# Swaps in a minibinder against a colicin D immunity domain protein

The surface covered by the binder combined helical stretches with a neighbouring loop region, and mixed exposed hydrophobic side chains with arginines and aspartates. It belonged to a colicin D immunity protein domain-containing protein from Acrocarpospora phusangensis. The binder had 63 residues, forming two helices joined by a loop.

Target sequence: MTRDGDPQDWRRLRLAWACPAQVPSGTGVARQFELMNLLVQGKISTPAFARDWLSARRTSLDNGERLRESFERAMNNVFYLLDNYSIDPSLRNPSDVSDEALIEGVRYALEDLSALDGKYRDS

Starting binder: SREREERIAELKAILKQLEKLIIKVDPEELYGGLSKEEREAIREFYEEEFRILKVELEAAEAA

In silico complex, binder last:
Amino acid sequence: MTRDGDPQDWRRLRLAWACPAQVPSGTGVARQFELMNLLVQGKISTPAFARDWLSARRTSLDNGERLRESFERAMNNVFYLLDNYSIDPSLRNPSDVSDEALIEGVRYALEDLSALDGKYRDS
Amino acid sequence: SREREERIAELKAILKQLEKLIIKVDPEELYGGLSKEEREAIREFYEEEFRILKVELEAAEAA
């Protein structure tokens, strides 16, 4: 493989992605975005989403993947919901984020991300 | 009883904290300077503690 525009250039150049359309396939952030869509489509359970989304977040941090502020904020909002979500249902109490609240919060984050695509894809 | 209910609440709080340590931890924030193998060993330790205390919780709830 040559180095003339290869997918790893973003890592060397420390590029920060402004919207989902800019995110290369195979990245941790790409996996997080995919999982969010699967959750709101009802194609994965909330516990599986929580496990897999957080695992993808660890991958993105290990890879040095960077997001511009608005993108990062949308992802951080999901992380904060998961911080108050008990993956094991037997550990839940009334103050925890419910499955329904998690799905709703992810839907809101996807709306924010869609707006970023509109803003930065055309610019 | 109050004592049993207090123990159940304590176990749930500990298990929720272990869940965070296993799944939600930022490796760079907690384990900076540790190898991937060292981080996995620590996660395995917390997974074992979770399993042990979960059995205790189930026993306490059944009593």

All structures and binding outcomes here were computed, and none was measured.

At the start, the binder's first helix ran from target L91 and D96, past I87 and D88, to L54, R58 and D83. Its second helix reached target D88, S90 and L91. Each mutant was built on the current lead, initially the starting binder, and compared with it. Swaps always refer to binder positions.

## K16F+E19L+R39K

This mutant was predicted to bind far less tightly than the current lead. In the first helix, binder K16 had formed a salt bridge with target D96 and rested against L91, while binder E19 had hydrogen-bonded to the backbone of target I87 and D88. Binder R39, in the second helix, had only grazed target D62.

No reliable pose emerged. Phenylalanine cannot form the salt bridge and a leucine side chain cannot accept hydrogen bonds, so either swap could have been responsible.

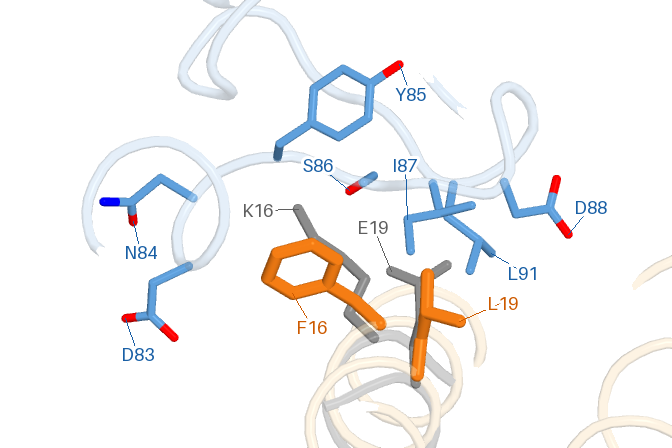
E19L and K16F laid onto the earlier design's pose near target S86, I87, D88 and L91, with old side chains gray, new ones orange and target residues blue. Here and below, any dashes link polar atoms that lie close in one sampled model; the description keeps to bonds found in a majority of the models.

## Q17R+K24A+E56I

Per the model, Q17R+K24A+E56I probably lowered affinity. Binder K24, late in the first helix, had lain against target L54 and D83 and hydrogen-bonded to the backbone of L82 and Y85. Binder Q17 and E56 had no persistent contacts. The mutant could not be placed with confidence, but shortening K24 to a methyl group seemed the likeliest cause.

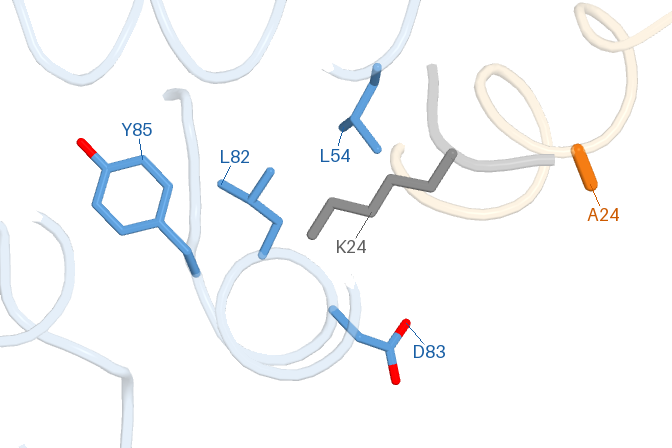
K24A laid onto the earlier design's pose, with target L54, L82, D83 and Y85.

## I23L+K24F+P27F

In the predictions, I23L+K24F+P27F seemed to help binding, and it became the current lead. Binder L23 kept the contacts with target L54 and I87 and added R51, but lost a backbone hydrogen bond to R58. Binder F24 traded lysine's hydrogen bonds for packing against target L54, F79, L82 and D83. In the binder's loop, where P27 had made no lasting contact, F27 reached target L54, R57, R58, L61 and F79.

Binder E19 also gained a hydrogen bond to target S86, and the backbone of binder D26 one to target R58. Binder K54 lost its bond to target S90, and binder R43 no longer sat near the like-charged target R58. Covering the hydrophobic patch around target L54 and F79 plausibly drove the gain, although no swap was isolated.

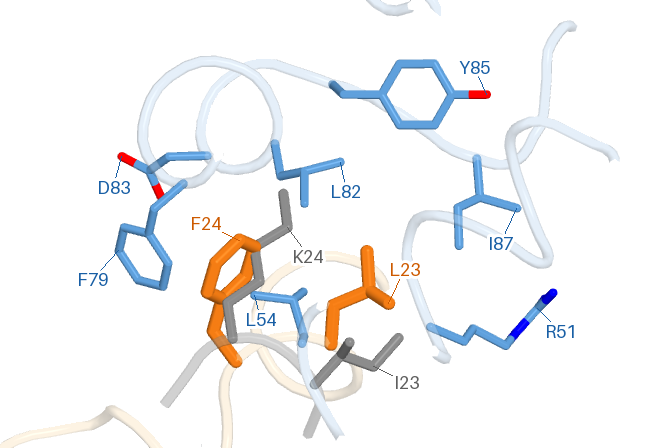
K24F and I23L with target R51, L54, F79, L82, D83 and I87.

## L15V+E19N+F24V

The computed outcome was a large loss of binding. All three swaps shortened interface side chains in the first helix: L15 had touched target L91, E19 had bonded to target S86, I87 and D88, and F24 had covered the hydrophobic patch. Lost reach was a reasonable explanation, but there was no trustworthy pose to check it against.

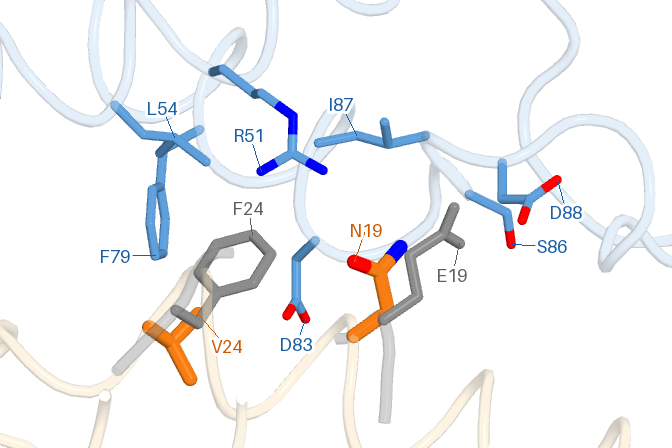
F24V and E19N with target L54, F79, D83, S86, I87 and D88.

## K12L+E19R+K54N

With these swaps in place, the binder was expected to bind much more loosely. Binder K12, in the first helix, had leaned on target L91, and binder K54, in the second, had paired with target D88. The new pose was uncertain. Asparagine lacks the charge for that salt bridge, and arginine at position 19 would offer hydrogen-bond donors to backbone amides that need an acceptor. Both may have contributed.

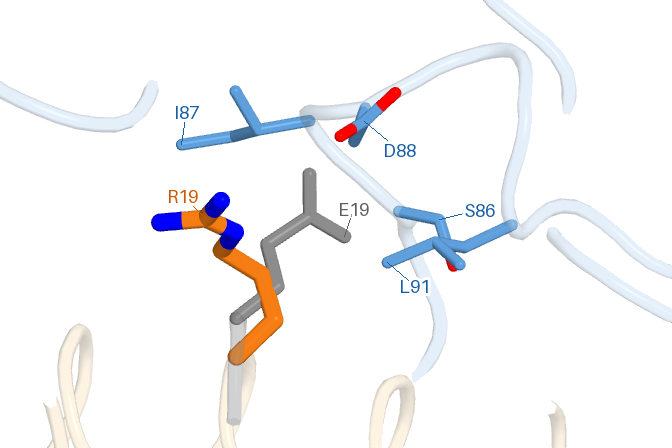
E19R with target S86, I87, D88 and L91.

## F24N+F27H+E38D

This mutant was modelled as binding far less tightly than the current lead. Both phenylalanines covering target L54 and F79 gave way to smaller, more polar residues, and no dependable pose remained. Binder E38, in the second helix, had no steady partner, which pointed to the lost hydrophobic cover as the probable cause.

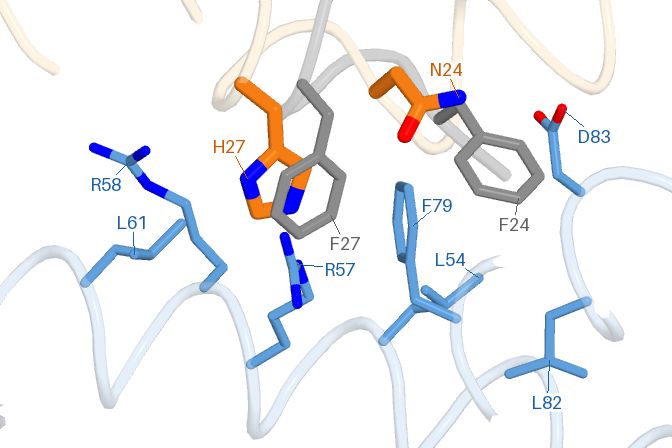
F27H and F24N with target L54, R57, R58, L61, F79 and L82.

## L23M+F24R+E40D

According to the model, L23M+F24R+E40D probably reduced affinity. Binder R24 formed a salt bridge with target D83 but gave up the ring's packing. Binder M23 shifted onto target F79, L82 and D83, keeping L54 and leaving R51 and I87. Position 40, in the second helix, stayed out of contact.

Binder F27 also lost its contact with target L54, while binder D26 exchanged its backbone bond to target R58 for a salt bridge. The new charge pairs apparently did not repay the disturbed packing.

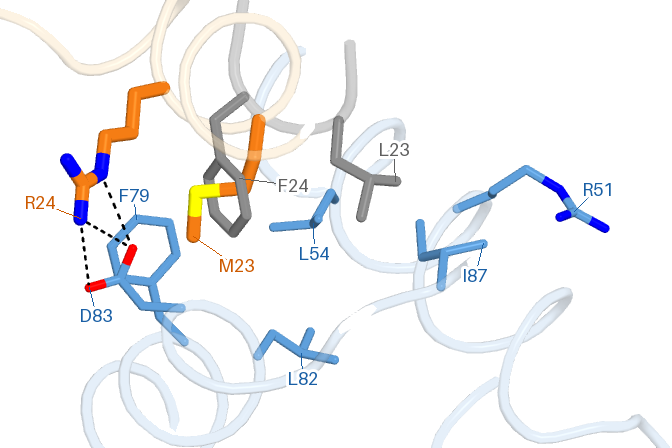
L23M and F24R with target R51, L54, F79, L82, D83 and I87.

## K20A+E29R+S35P

These swaps seemed to improve predicted binding and were carried forward. K20A, in the first helix, removed a salt bridge with target D83, and neither loop position, 29 or 35, held a steady contact before or after. Nearby, the backbone of binder G32 gained a hydrogen bond to target R58, and binder R39 settled against the same arginine.

The swapped residues' own contacts did not explain the gain. Proline may have stiffened the loop in a useful shape, or alanine may have stabilized the helix.

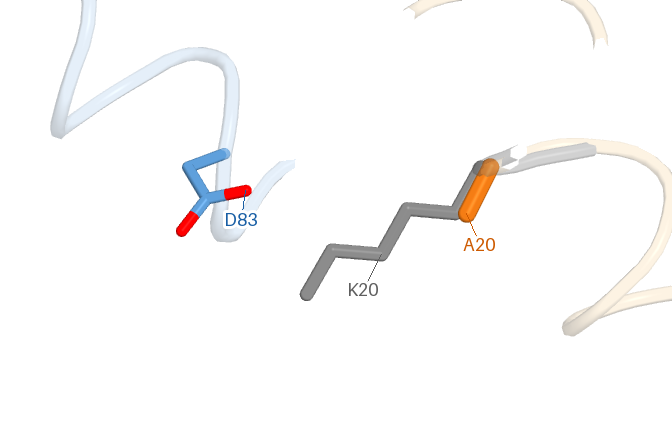
K20A with target D83.

## L15F

The predicted outcome of L15F was a large loss of binding. Binder L15 had sat against target L91, and with phenylalanine there the model found no convincing pose. Since both residues are hydrophobic, the result suggested a limit on size or shape at this spot in the first helix.

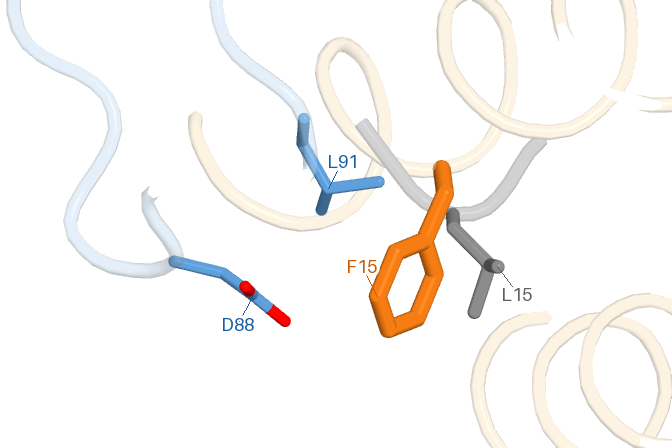
L15F with target D88 and L91.

## K12I+L15I+K54W

Carrying these swaps, the binder was predicted to hold the target far more loosely. Binder K12 and L15 had both contacted target L91, and binder K54 had formed the salt bridge with target D88. The mutant's placement was unreliable. Isoleucine branches close to the backbone and may have fitted the helix poorly, while tryptophan replaced a complementary charge with bulk.

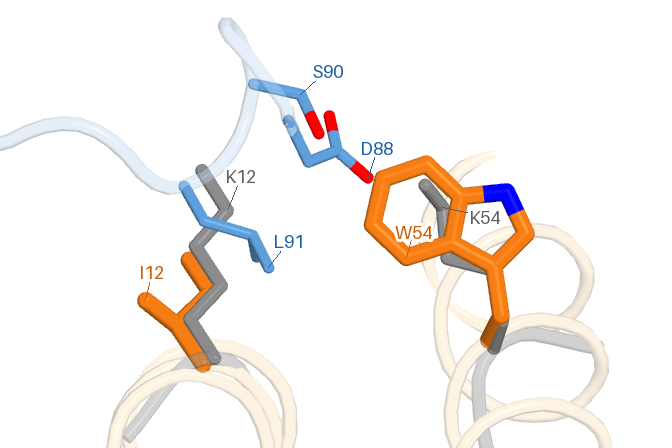
K54W and K12I laid onto the earlier design's pose, with target D88, S90 and L91.

## F24S

Taken alone, F24S was predicted to bind far less tightly than the current lead. The ring had spanned target L54, F79, L82 and D83, and the serine mutant had no well-defined pose. This single swap showed that position 24 mattered in itself, presumably because a small polar side chain left the patch uncovered.

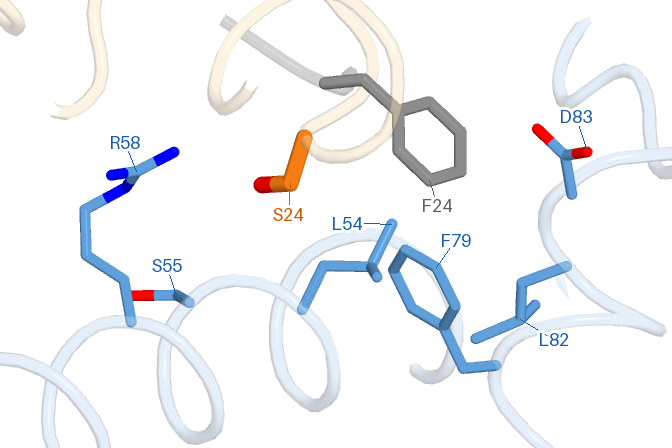
F24S with target L54, F79, L82 and D83.

## F50W

Per the model, F50W probably lowered affinity. Binder F50, in the second helix, had packed against target L91, whereas tryptophan only brushed D88 and L91. Binder K54 regained its hydrogen bond to target S90, but binder R39 lost its packing with target R58. The larger ring seemed unable to sit as closely.

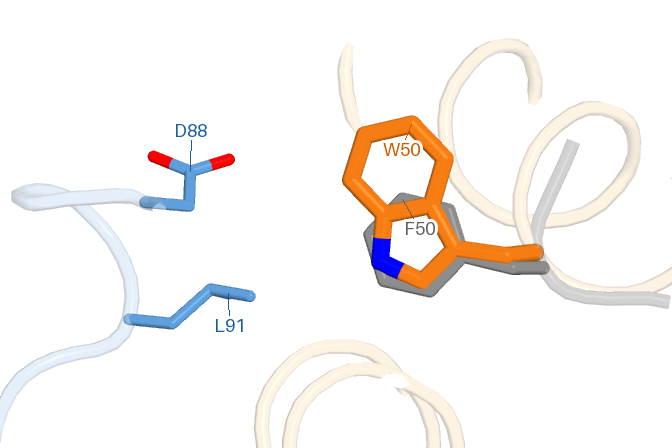
F50W with target D88 and L91.

## F27E

In the calculations, F27E seemed to hurt binding severely. Glutamate in the binder's loop formed a salt bridge with target R57 and still touched F79, but the packing with target L54, R58 and L61 was gone. Despite its arginines, this site appeared to prefer a flat nonpolar ring, which can lie along arginine side chains, to an opposite charge.

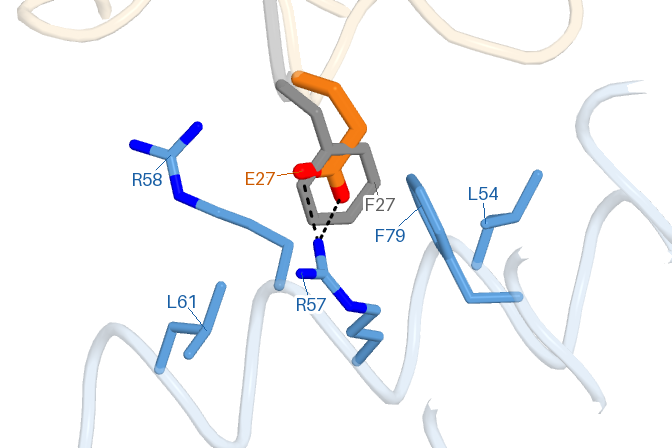
F27E with target L54, R57, R58, L61 and F79.

## G32R

The modelled outcome of G32R was a gain in binding, and the mutant became the current lead. This loop residue hydrogen-bonded to target R58 through its backbone both before and after, so the contacts did not account for the improvement. Replacing a flexible glycine might have steadied the loop.

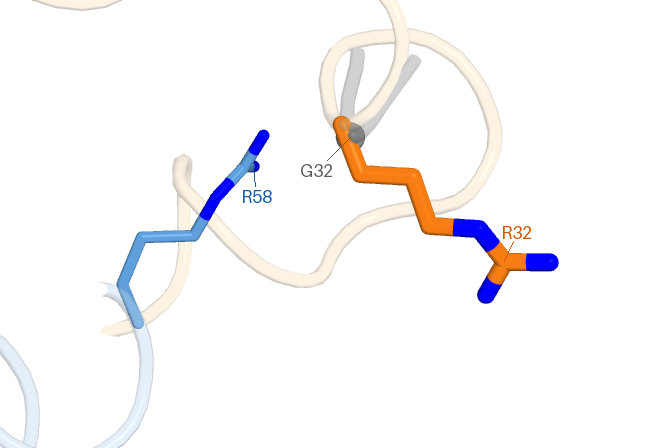
G32R with target R58.

## E6A+E40D+A60L

With these swaps in place, the binder was expected to bind about as before, and they were not kept. Position 6 in the first helix and positions 40 and 60 in the second made no lasting target contact in either design, consistent with the neutral result.

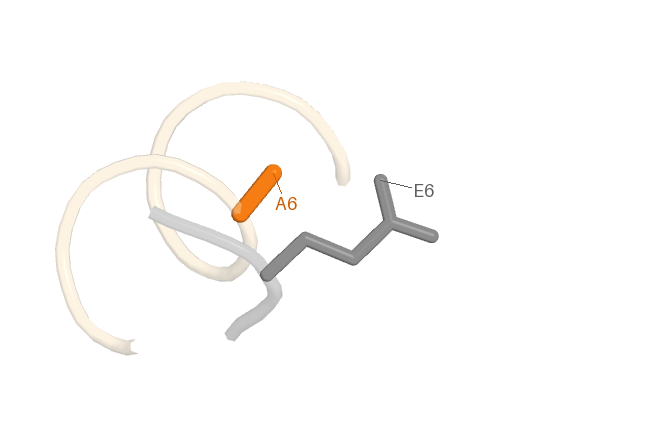
E6A, with no target residue close enough to be drawn.

## F24L+F27W+R32W

This mutant was predicted to bind much less tightly than the current lead. Binder L24 retained only target L54, losing F79, L82 and D83. Binder W27 kept most of the phenylalanine's contacts but hydrogen-bonded to the backbone of target L54 instead of packing against it. Binder W32 kept the backbone bond to target R58 and added contact with L61. Thinner coverage from position 24 was a plausible cause, though either tryptophan could have contributed.

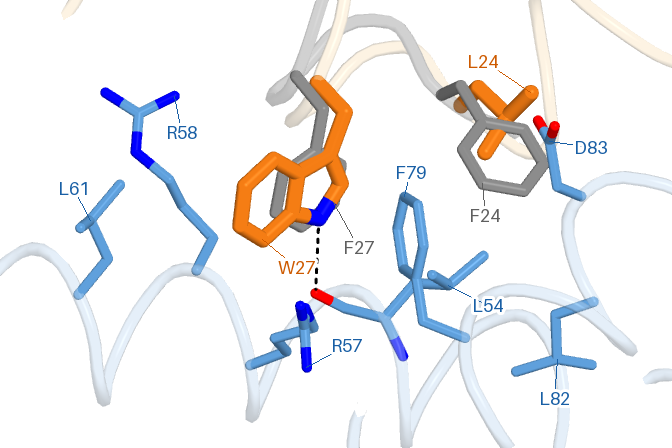
F27W and F24L with target L54, R57, R58, L61, F79, L82 and D83.

## L23Y

By the model's estimate, L23Y probably cut affinity sharply. Binder L23 had nestled among target A50, R51, L54 and I87, and tyrosine kept only R51 and I87. The hydrogen bonds from binder E19 to target S86 and from binder R32 to target R58 also disappeared. New polar contacts, including salt bridges from binder D26 and R39 to target R58 and D62 respectively, did not compensate. The ring was probably too bulky and displaced its neighbours.

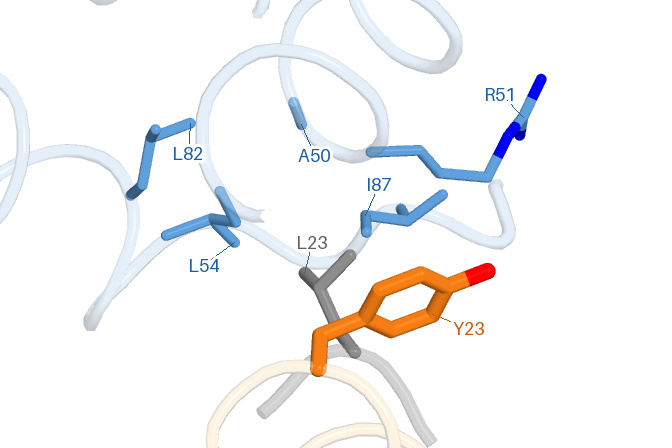
L23Y with target A50, R51, L54, L82 and I87.

## The design and the target's preferences

The best design overall was the lead left by G32R, carrying K20A+I23L+K24F+P27F+E29R+G32R+S35P. It was predicted to bind far better than the starting binder, with a confidently modelled interface.

Final binder: SREREERIAELKAILKQLEALILFVDFERLYRGLPKEEREAIREFYEEEFRILKVELEAAEAA

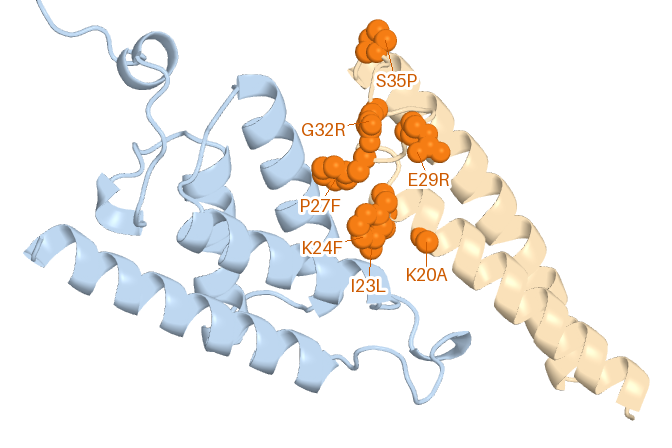
The whole final complex, with the target pale blue, the binder pale orange and side chains that differ from the start as orange spheres.

The predictions favored a hydrophobic cluster around target L54 and F79, made of leucine at binder position 23 and phenylalanines at 24 and 27. A second cluster, around target L91, favored binder L15 and F50, with K12 alongside. Single swaps at 15, 23, 24, 27 and 50 each weakened predicted binding.

The favored polar contacts were binder E19 hydrogen-bonding to target S86, I87 and D88, and binder K16 and K54 pairing with target D96 and D88 respectively. These positions were only changed in combination, so their individual worth remained uncertain. The binder's loop held target R58 through the backbone at positions 26 and 32, with arginine preferred to glycine at 32.

The predictions argued against larger rings at 15, 23 and 50, small or polar residues at 24 and 27, and trading hydrophobic packing for a salt bridge.